# Mutating a minibinder against a PUA-like domain protein

Our starting design was a 90-residue minibinder that laid its first strand alongside a strand of the target and rested its third helix against a target helix. The target was the rRNA small subunit methyltransferase F RNA-binding PUA-like domain-containing protein from the DPANN group, or possibly one domain of it.

Target sequence: MNVKFLKSGEKKKLFSELDEKFGIDKVNYLLFETGKDKIRGYSGHLTREEIMELGEIANVEIIGMYLFKKEVWGVRLSHDAVHAFSDKIKKGIFSIGKEDFDKWIRGNDIDVKCEKGAVILKYGEDFVGCGVSNGEKIFNYVPNERRIRSRG

Starting binder: DYDGAAFIRLSFPTSEEKVKKLNDKEFKKILKFASSEFKKETGIFLKIDISDIPDTRRLYLYIGNDNDKKKKKKKEIFKFLLKIFKFLKK

Predicted complex (target, then binder):
Amino acid sequence: MNVKFLKSGEKKKLFSELDEKFGIDKVNYLLFETGKDKIRGYSGHLTREEIMELGEIANVEIIGMYLFKKEVWGVRLSHDAVHAFSDKIKKGIFSIGKEDFDKWIRGNDIDVKCEKGAVILKYGEDFVGCGVSNGEKIFNYVPNERRIRSRG
Amino acid sequence: DYDGAAFIRLSFPTSEEKVKKLNDKEFKKILKFASSEFKKETGIFLKIDISDIPDTRRLYLYIGNDNDKKKKKKKEIFKFLLKIFKFLKK
Repeated sequence: MNVKFLKSGEKKKLFSELDEKFGIDKVNYLLFETGKDKIRGYSGHLTREEIMELGEIANVEIIGMYLFKKEVWGVRLSHDAVHAFSDKIKKGIFSIGKEDFDKWIRGNDIDVKCEKGAVILKYGEDFVGCGVSNGEKIFNYVPNERRIRSRG
Repeated sequence: DYDGAAFIRLSFPTSEEKVKKLNDKEFKKILKFASSEFKKETGIFLKIDISDIPDTRRLYLYIGNDNDKKKKKKKEIFKFLLKIFKFLKK
């Protein structure tokens, strides 16, 4: 019953932002609104219509994976979305060195000069998350359970 | 292993009678066999669980996909899935 598909207007806005900011030009998920500002993506075998039918007979507690958060200034990717879209991210990338990477994986913010807005962090060949820059610092939103204590 | 983007968790209220039925050994065997056969046919798996919160007694159903990308007669299979859910709900 509480299934909230992302409306077509919101979906167009989201796709435009993802393309403009990150070069992501294809989103192969059914998209759902959760809460005020989070978007989940479903890529399983059920169709839109079948999910709607399930929602009529049961409470849909969770559907798919958390992908995007809408902020006042724009969209940012979840940690899982950075990995899911790693082969499609073409821009909005900020490369970091070992010292900043070590801070990042411990859950810390990074003190670097970076263009304001959401940014995809890259260490070596790997995307390691999505941060938000205020121009002087990149804030870390990586969940605690994905952090590591040291890098061997 | 399962794909988180293919995961759905459903819930609905249940009764003490339904909880006893679901905990019946022979009934559990039937559900396990049906789920296994359904998964082989469709790549969709089902798991049924009962809420551990006594006051609210809810039946939780989990739907996911096998990573195998095989496609079957989805419409007929989904209607069968709905019959299972309606039976469990009522």

Binder residues Phe7, Arg9 and Ser11 made backbone hydrogen bonds along the target stretch from Asn59 to Gly64. On the binder's third helix, Phe78 nestled among target Leu46, Glu50, Glu53 and Leu54, while Phe85 and Lys89 met target Ile57.

Nothing here was measured: structures and binding effects alike were computational predictions. Each variant carried mutations in the binder and was compared with its parent, the best design up to that point.

## A5P and F27S

The predicted effect of A5P with F27S on affinity was beneficial. In the binder's opening loop, Pro5 kept alanine's backbone hydrogen bond to target Ser43 and its contact with target Met65, but let go of target Tyr29. Position 27, in the second helix, had no lasting target contact either way. Elsewhere, binder Asp3 gained a salt bridge to target Arg40, and binder Ile77 replaced Asn65 against target His45.

Proline may have steadied the loop, though the two mutations could not be separated. This variant became the parent.

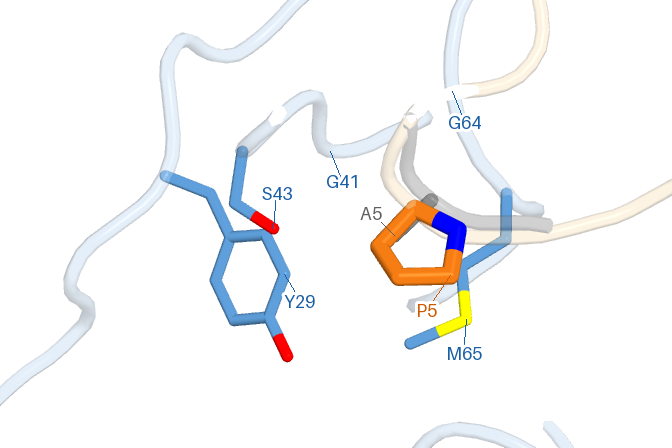
A5P, with the old side chain in gray, the new one in orange, and target residues including Tyr29, Ser43 and Met65 in blue. These views use one predicted model apiece and draw its polar contacts as dashes; the text counts only contacts that most of the models share.

## D1Q and L81T

After D1Q and L81T, the binder was predicted to hold the target far more loosely than its parent did. Position 1 stayed out of contact, and Thr81, in the third helix, only grazed target Leu54. Binder Phe7 lost target Ile62, although contacts formed at target His45. Threonine is polar and a poor helix former, so it may have unsettled the helix, but the contacts hardly explained so large a loss.

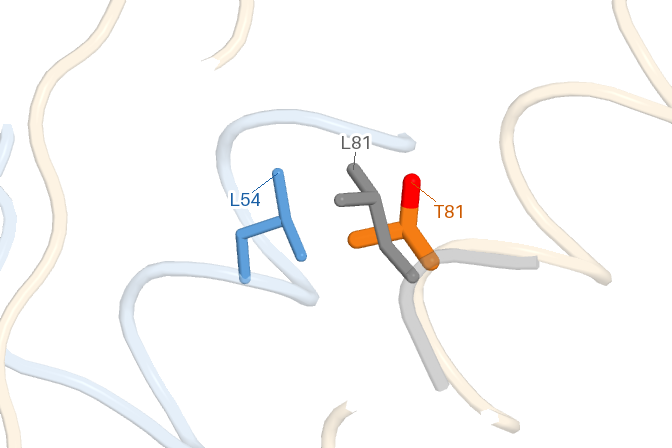
L81T beside target Leu54.

## K72H and F78A

One would expect the K72H and F78A variant to bind more weakly than its parent. In a binder loop, His72 turned a glancing contact with target His45 into closer packing and a hydrogen bond to its backbone. But where Phe78 had covered target Glu50, Glu53 and Leu54, alanine just reached Glu53. The missing ring plausibly cost more than the histidine supplied.

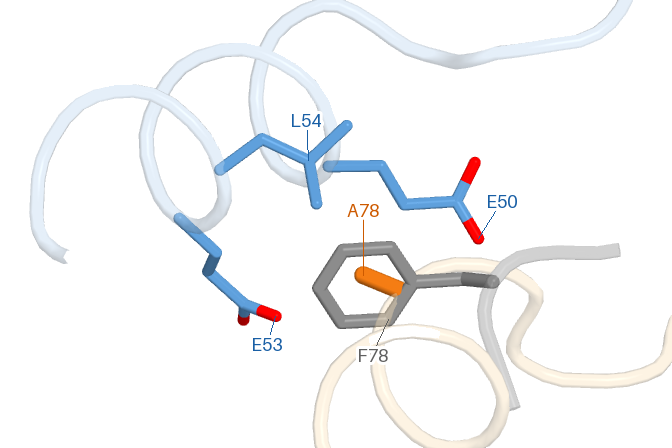
F78A with target Glu50, Glu53 and Leu54.

## D3Y and F85W

The computed effect of D3Y with F85W was strongly detrimental. Tyr3 traded the opening loop's salt bridge to target Arg40 for contact with target Ile62, which binder Phe7 lost. Phe85 had lain against target Leu54, Ile57 and Ala58, whereas tryptophan found no stable contact, and binder Lys89 lost its hydrogen bond to target Ile57. Perhaps the larger rings did not fit without displacing their neighbours.

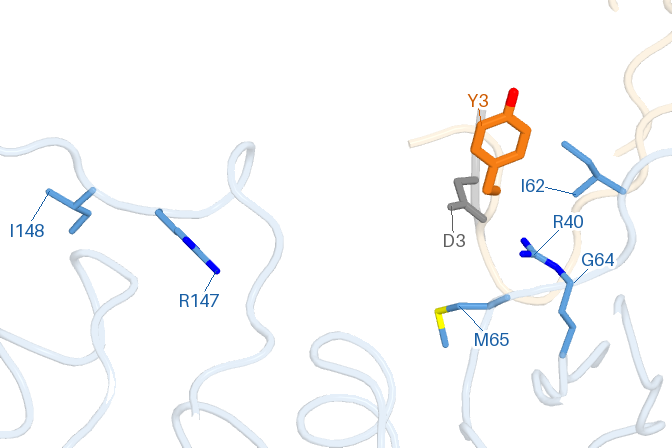
D3Y among target residues including Arg40 and Ile62.

## D3N and F85L

With D3N and F85L, the modelled binder held on more tightly than its parent. Asn3 gave up the salt bridge to target Arg40 and merely brushed target Arg146, but it also removed a negative charge near target Asp80. Leu85 touched target Leu54 and Ile57 more lightly than phenylalanine had.

How could less contact help? Relief of charge repulsion is one reasonable inference, and an easier fit for leucine is another. Both mutations were carried forward into the new parent.

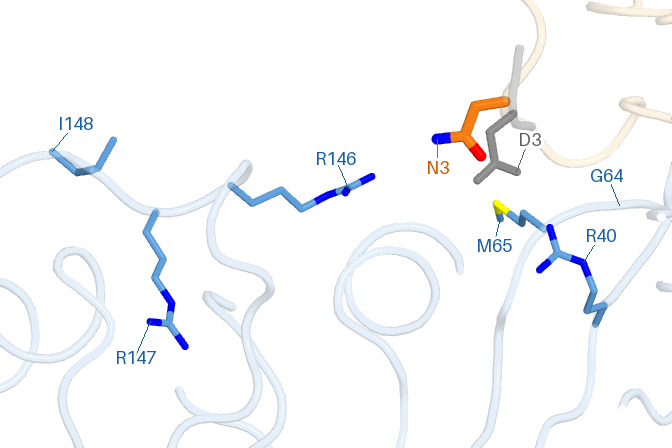
D3N among target residues including Arg40 and Arg146.

## K69L and L82K

The K69L and L82K variant was expected to bind more weakly than this new parent. Leu69 brought a previously unengaged loop position against target Leu46. On the third helix, Leu82 had skimmed target Glu53 and Ile57; lysine formed a salt bridge with the first and leaned on the second. Meanwhile, binder Lys89 lost its hold on target Ile57, and binder Ile77 left target His45. Those losses may have outweighed the gains.

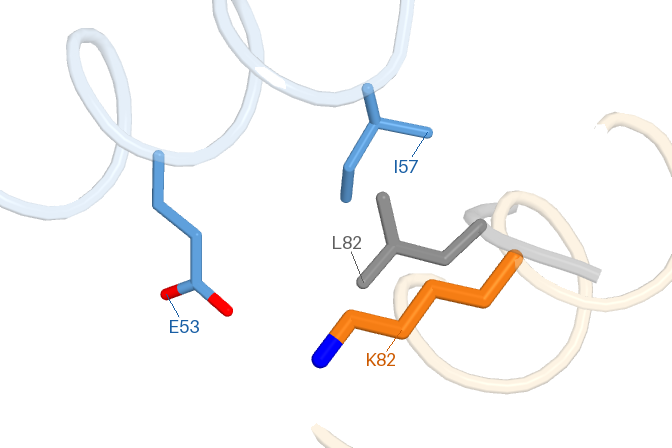
L82K with target Glu53 and Ile57, the old binder laid onto the new pose.

## F12Q and K69L

For predicted affinity, F12Q with K69L was very damaging. On the first strand, Phe12 had only grazed target Ala58. Glutamine sat closer and hydrogen-bonded to the backbone of target Ile57, while Leu69 this time met target His45. Notice that binder Lys89 again lost both its packing and its hydrogen bond at target Ile57, so the new bond there was only an exchange.

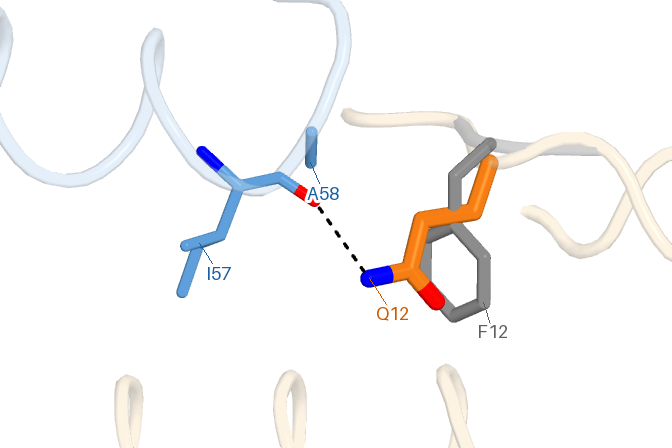
F12Q beside target Ile57 and Ala58.

## G4S and F12Q

After G4S and F12Q, the computed grip was looser than the parent's. In the opening loop, Ser4 turned glycine's light touch on target Met65 into a backbone hydrogen bond, and binder Asn3 gained contacts too. Gln12 only brushed target Ile57 and Ala58, and binder Lys89 lost its hydrogen bond. Both Gln12 variants shared that loss, suggesting that glutamine disturbed this end of the interface.

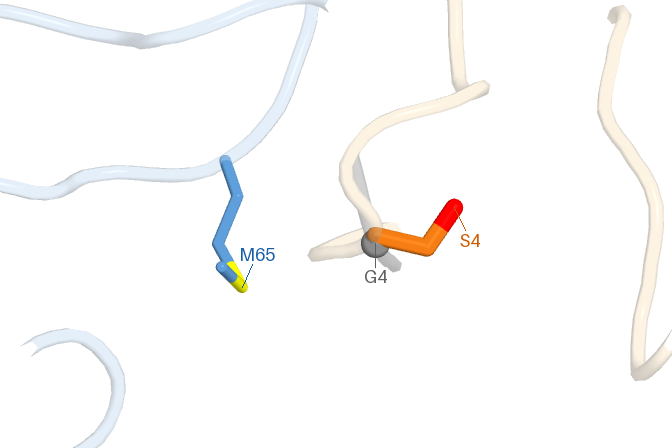
G4S beside target Met65.

## G4S and L61A

One would expect weaker binding from G4S with L61A than from the parent. Here Ser4, like glycine, scarcely reached target Gly64 and Met65. Binder position 61, in the third strand, had no steady contact before or after, yet binder Leu10 shifted from target Leu54 to Ala58, and binder Ile77 left target His45. Shortening Leu61 might have loosened the binder's own packing.

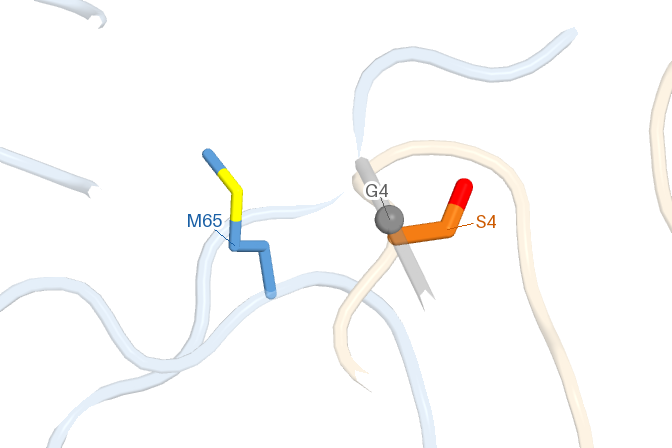
G4S with target Met65.

## I63S and L82K

The predicted effect of I63S with L82K was detrimental. Binder position 63, also in the third strand, was out of contact in both parent and variant. Lys82 again bridged to target Glu53 and lay against target Ile57, while binder Lys89 lost its packing there and binder Leu10 lost target Leu54. In both of its variants, then, Lys82 may have competed with Lys89 for the same surface.

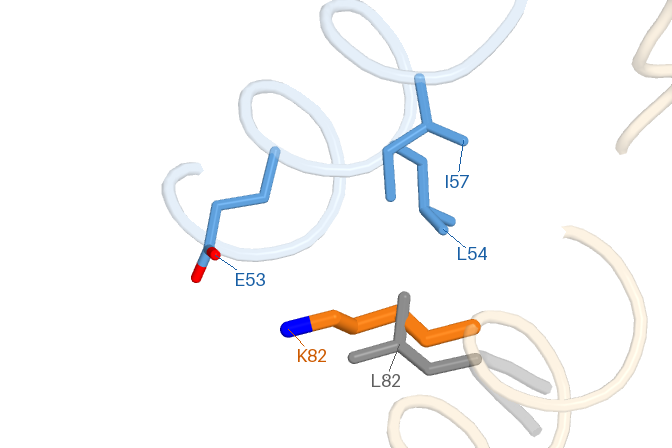
L82K with target Glu53, Leu54 and Ile57.

## F12Y and F78Y

With F12Y and F78Y, the binder was predicted to hold on more loosely than its parent. Tyr78 kept phenylalanine's contacts and added a hydrogen bond to target Glu53. Tyr12 lost the faint contact with target Ala58, and binder Lys89 no longer rested against target Ile57. Either hydroxyl could have been responsible, since even a hydrogen-bonded one pays a price for leaving water.

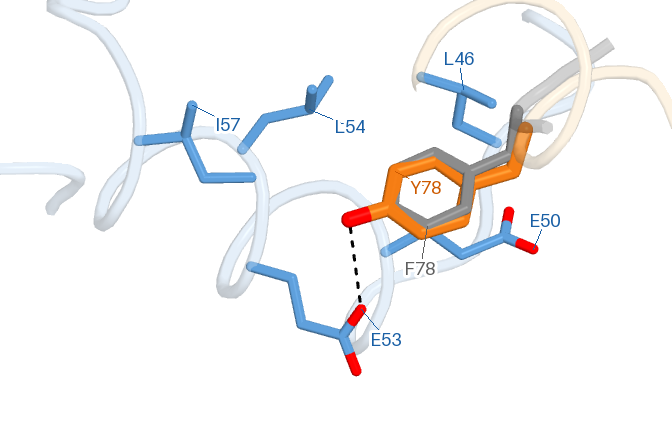
F78Y among target Leu46, Glu50, Glu53, Leu54 and Ile57.

## L10I and F78H

The L10I and F78H variant was expected to bind far more weakly than its parent. On the first strand, Ile10 retained target Leu54 and Val60 and added target Ala58. His78, however, gave up phenylalanine's broad footprint and only skimmed target Glu53 and Ile57. Binder Ile77 and Lys89 also lost their contacts. The smaller, more polar ring probably suited this patch poorly.

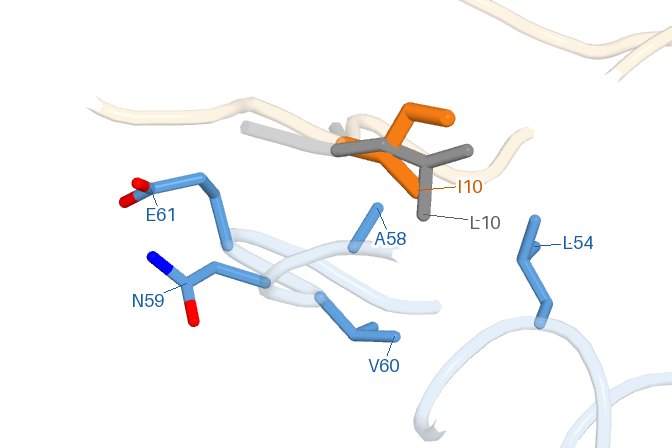
L10I among target residues including Leu54, Ala58 and Val60.

## A6W and L10F

The modelled effect of A6W with L10F on affinity was unfavourable. In the opening loop, Ala6 had brushed target Tyr42 and Gly44, whereas tryptophan settled against target Gly44 and His45. Phe10 kept leucine's partners and added target Ala58, and binder Arg58 gained a salt bridge to target Glu61. These added contacts did not explain the result.

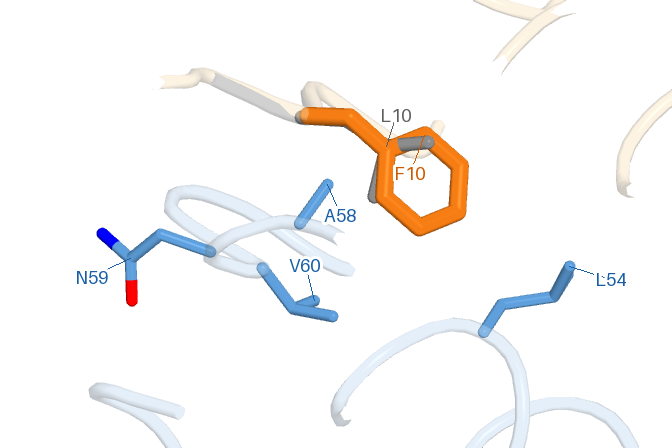
L10F with target Leu54, Ala58, Asn59 and Val60.

## K74R and K89F

After K74R and K89F, the predicted hold was looser than the parent's. On the third helix, Arg74 kept lysine's contact with target His45, adding a hydrogen bond to its backbone and a salt bridge to target Glu50. Phe89, whose side chain cannot donate lysine's hydrogen bond, lost target Ile57 altogether, which seemed the likelier cause.

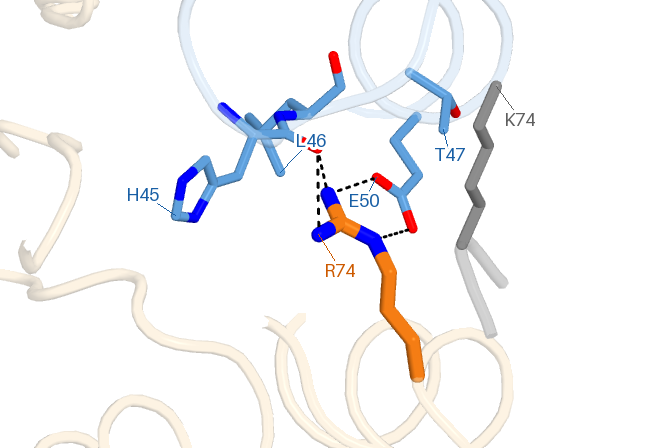
K74R with target His45, Leu46, Thr47 and Glu50, the old binder laid onto the new pose.

## R9K and K74S

One would expect the R9K and K74S variant to bind about as tightly as its parent. On the first strand, Lys9 preserved arginine's backbone pairing with target Glu61 and Ile62, and its salt bridge to that glutamate. Ser74 exchanged packing against target His45 for hydrogen bonds to its backbone and to target Glu50. The trade was apparently even, and the parent was retained.

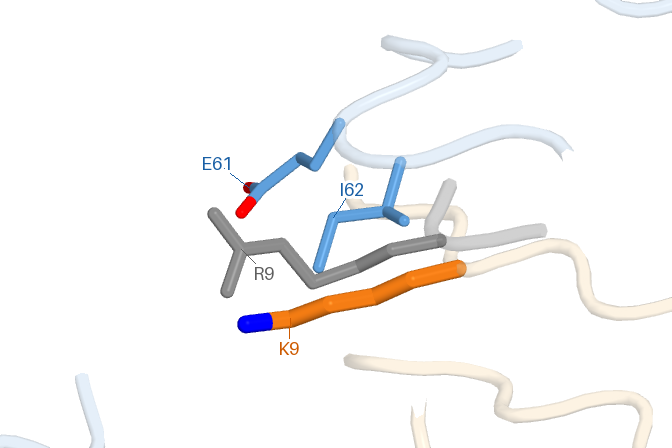
R9K beside target Glu61 and Ile62.

## The resulting design: D3N, A5P, F27S and F85L

The best design overall carried D3N, A5P, F27S and F85L. It was predicted to bind far better than the starting design, with a confidently modelled interface.

Final binder: DYNGPAFIRLSFPTSEEKVKKLNDKESKKILKFASSEFKKETGIFLKIDISDIPDTRRLYLYIGNDNDKKKKKKKEIFKFLLKILKFLKK

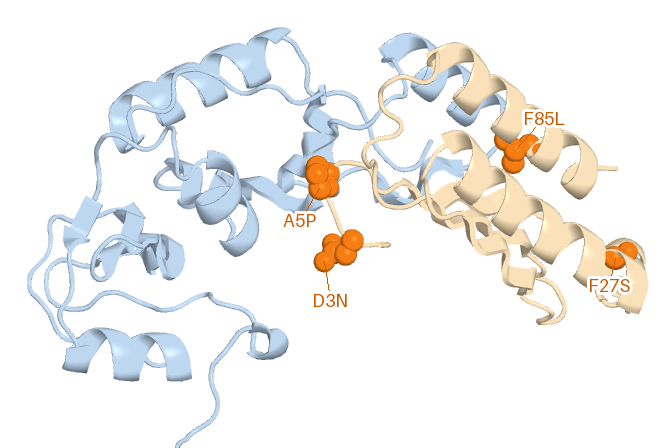
The whole final complex, with the target in pale blue, the binder in pale orange, and side chains that differ from the start as orange spheres.

So what did this target want? Because mutations came in pairs, preferences at single positions remain inferences. The predictions favoured backbone pairing through binder residues 7, 9 and 11, supported by hydrophobic Phe7, Ile8 and Leu10, with arginine or lysine at 9 facing target Glu61. On the binder's third helix, they favoured Phe78 and Leu81 against target Leu54, a modest hydrophobic side chain at 85, and Lys89 reaching the backbone of target Ile57. In the opening loop, they favoured neutral Asn3 and rigid Pro5.

They disfavoured variants that replaced binder Phe12 or Phe78, put lysine at 82, or added large rings at 3, 6, 10, 85 or 89. Above all, they favoured preserving the contacts around target Leu54 and Ile57 over collecting new hydrogen bonds and salt bridges at their expense.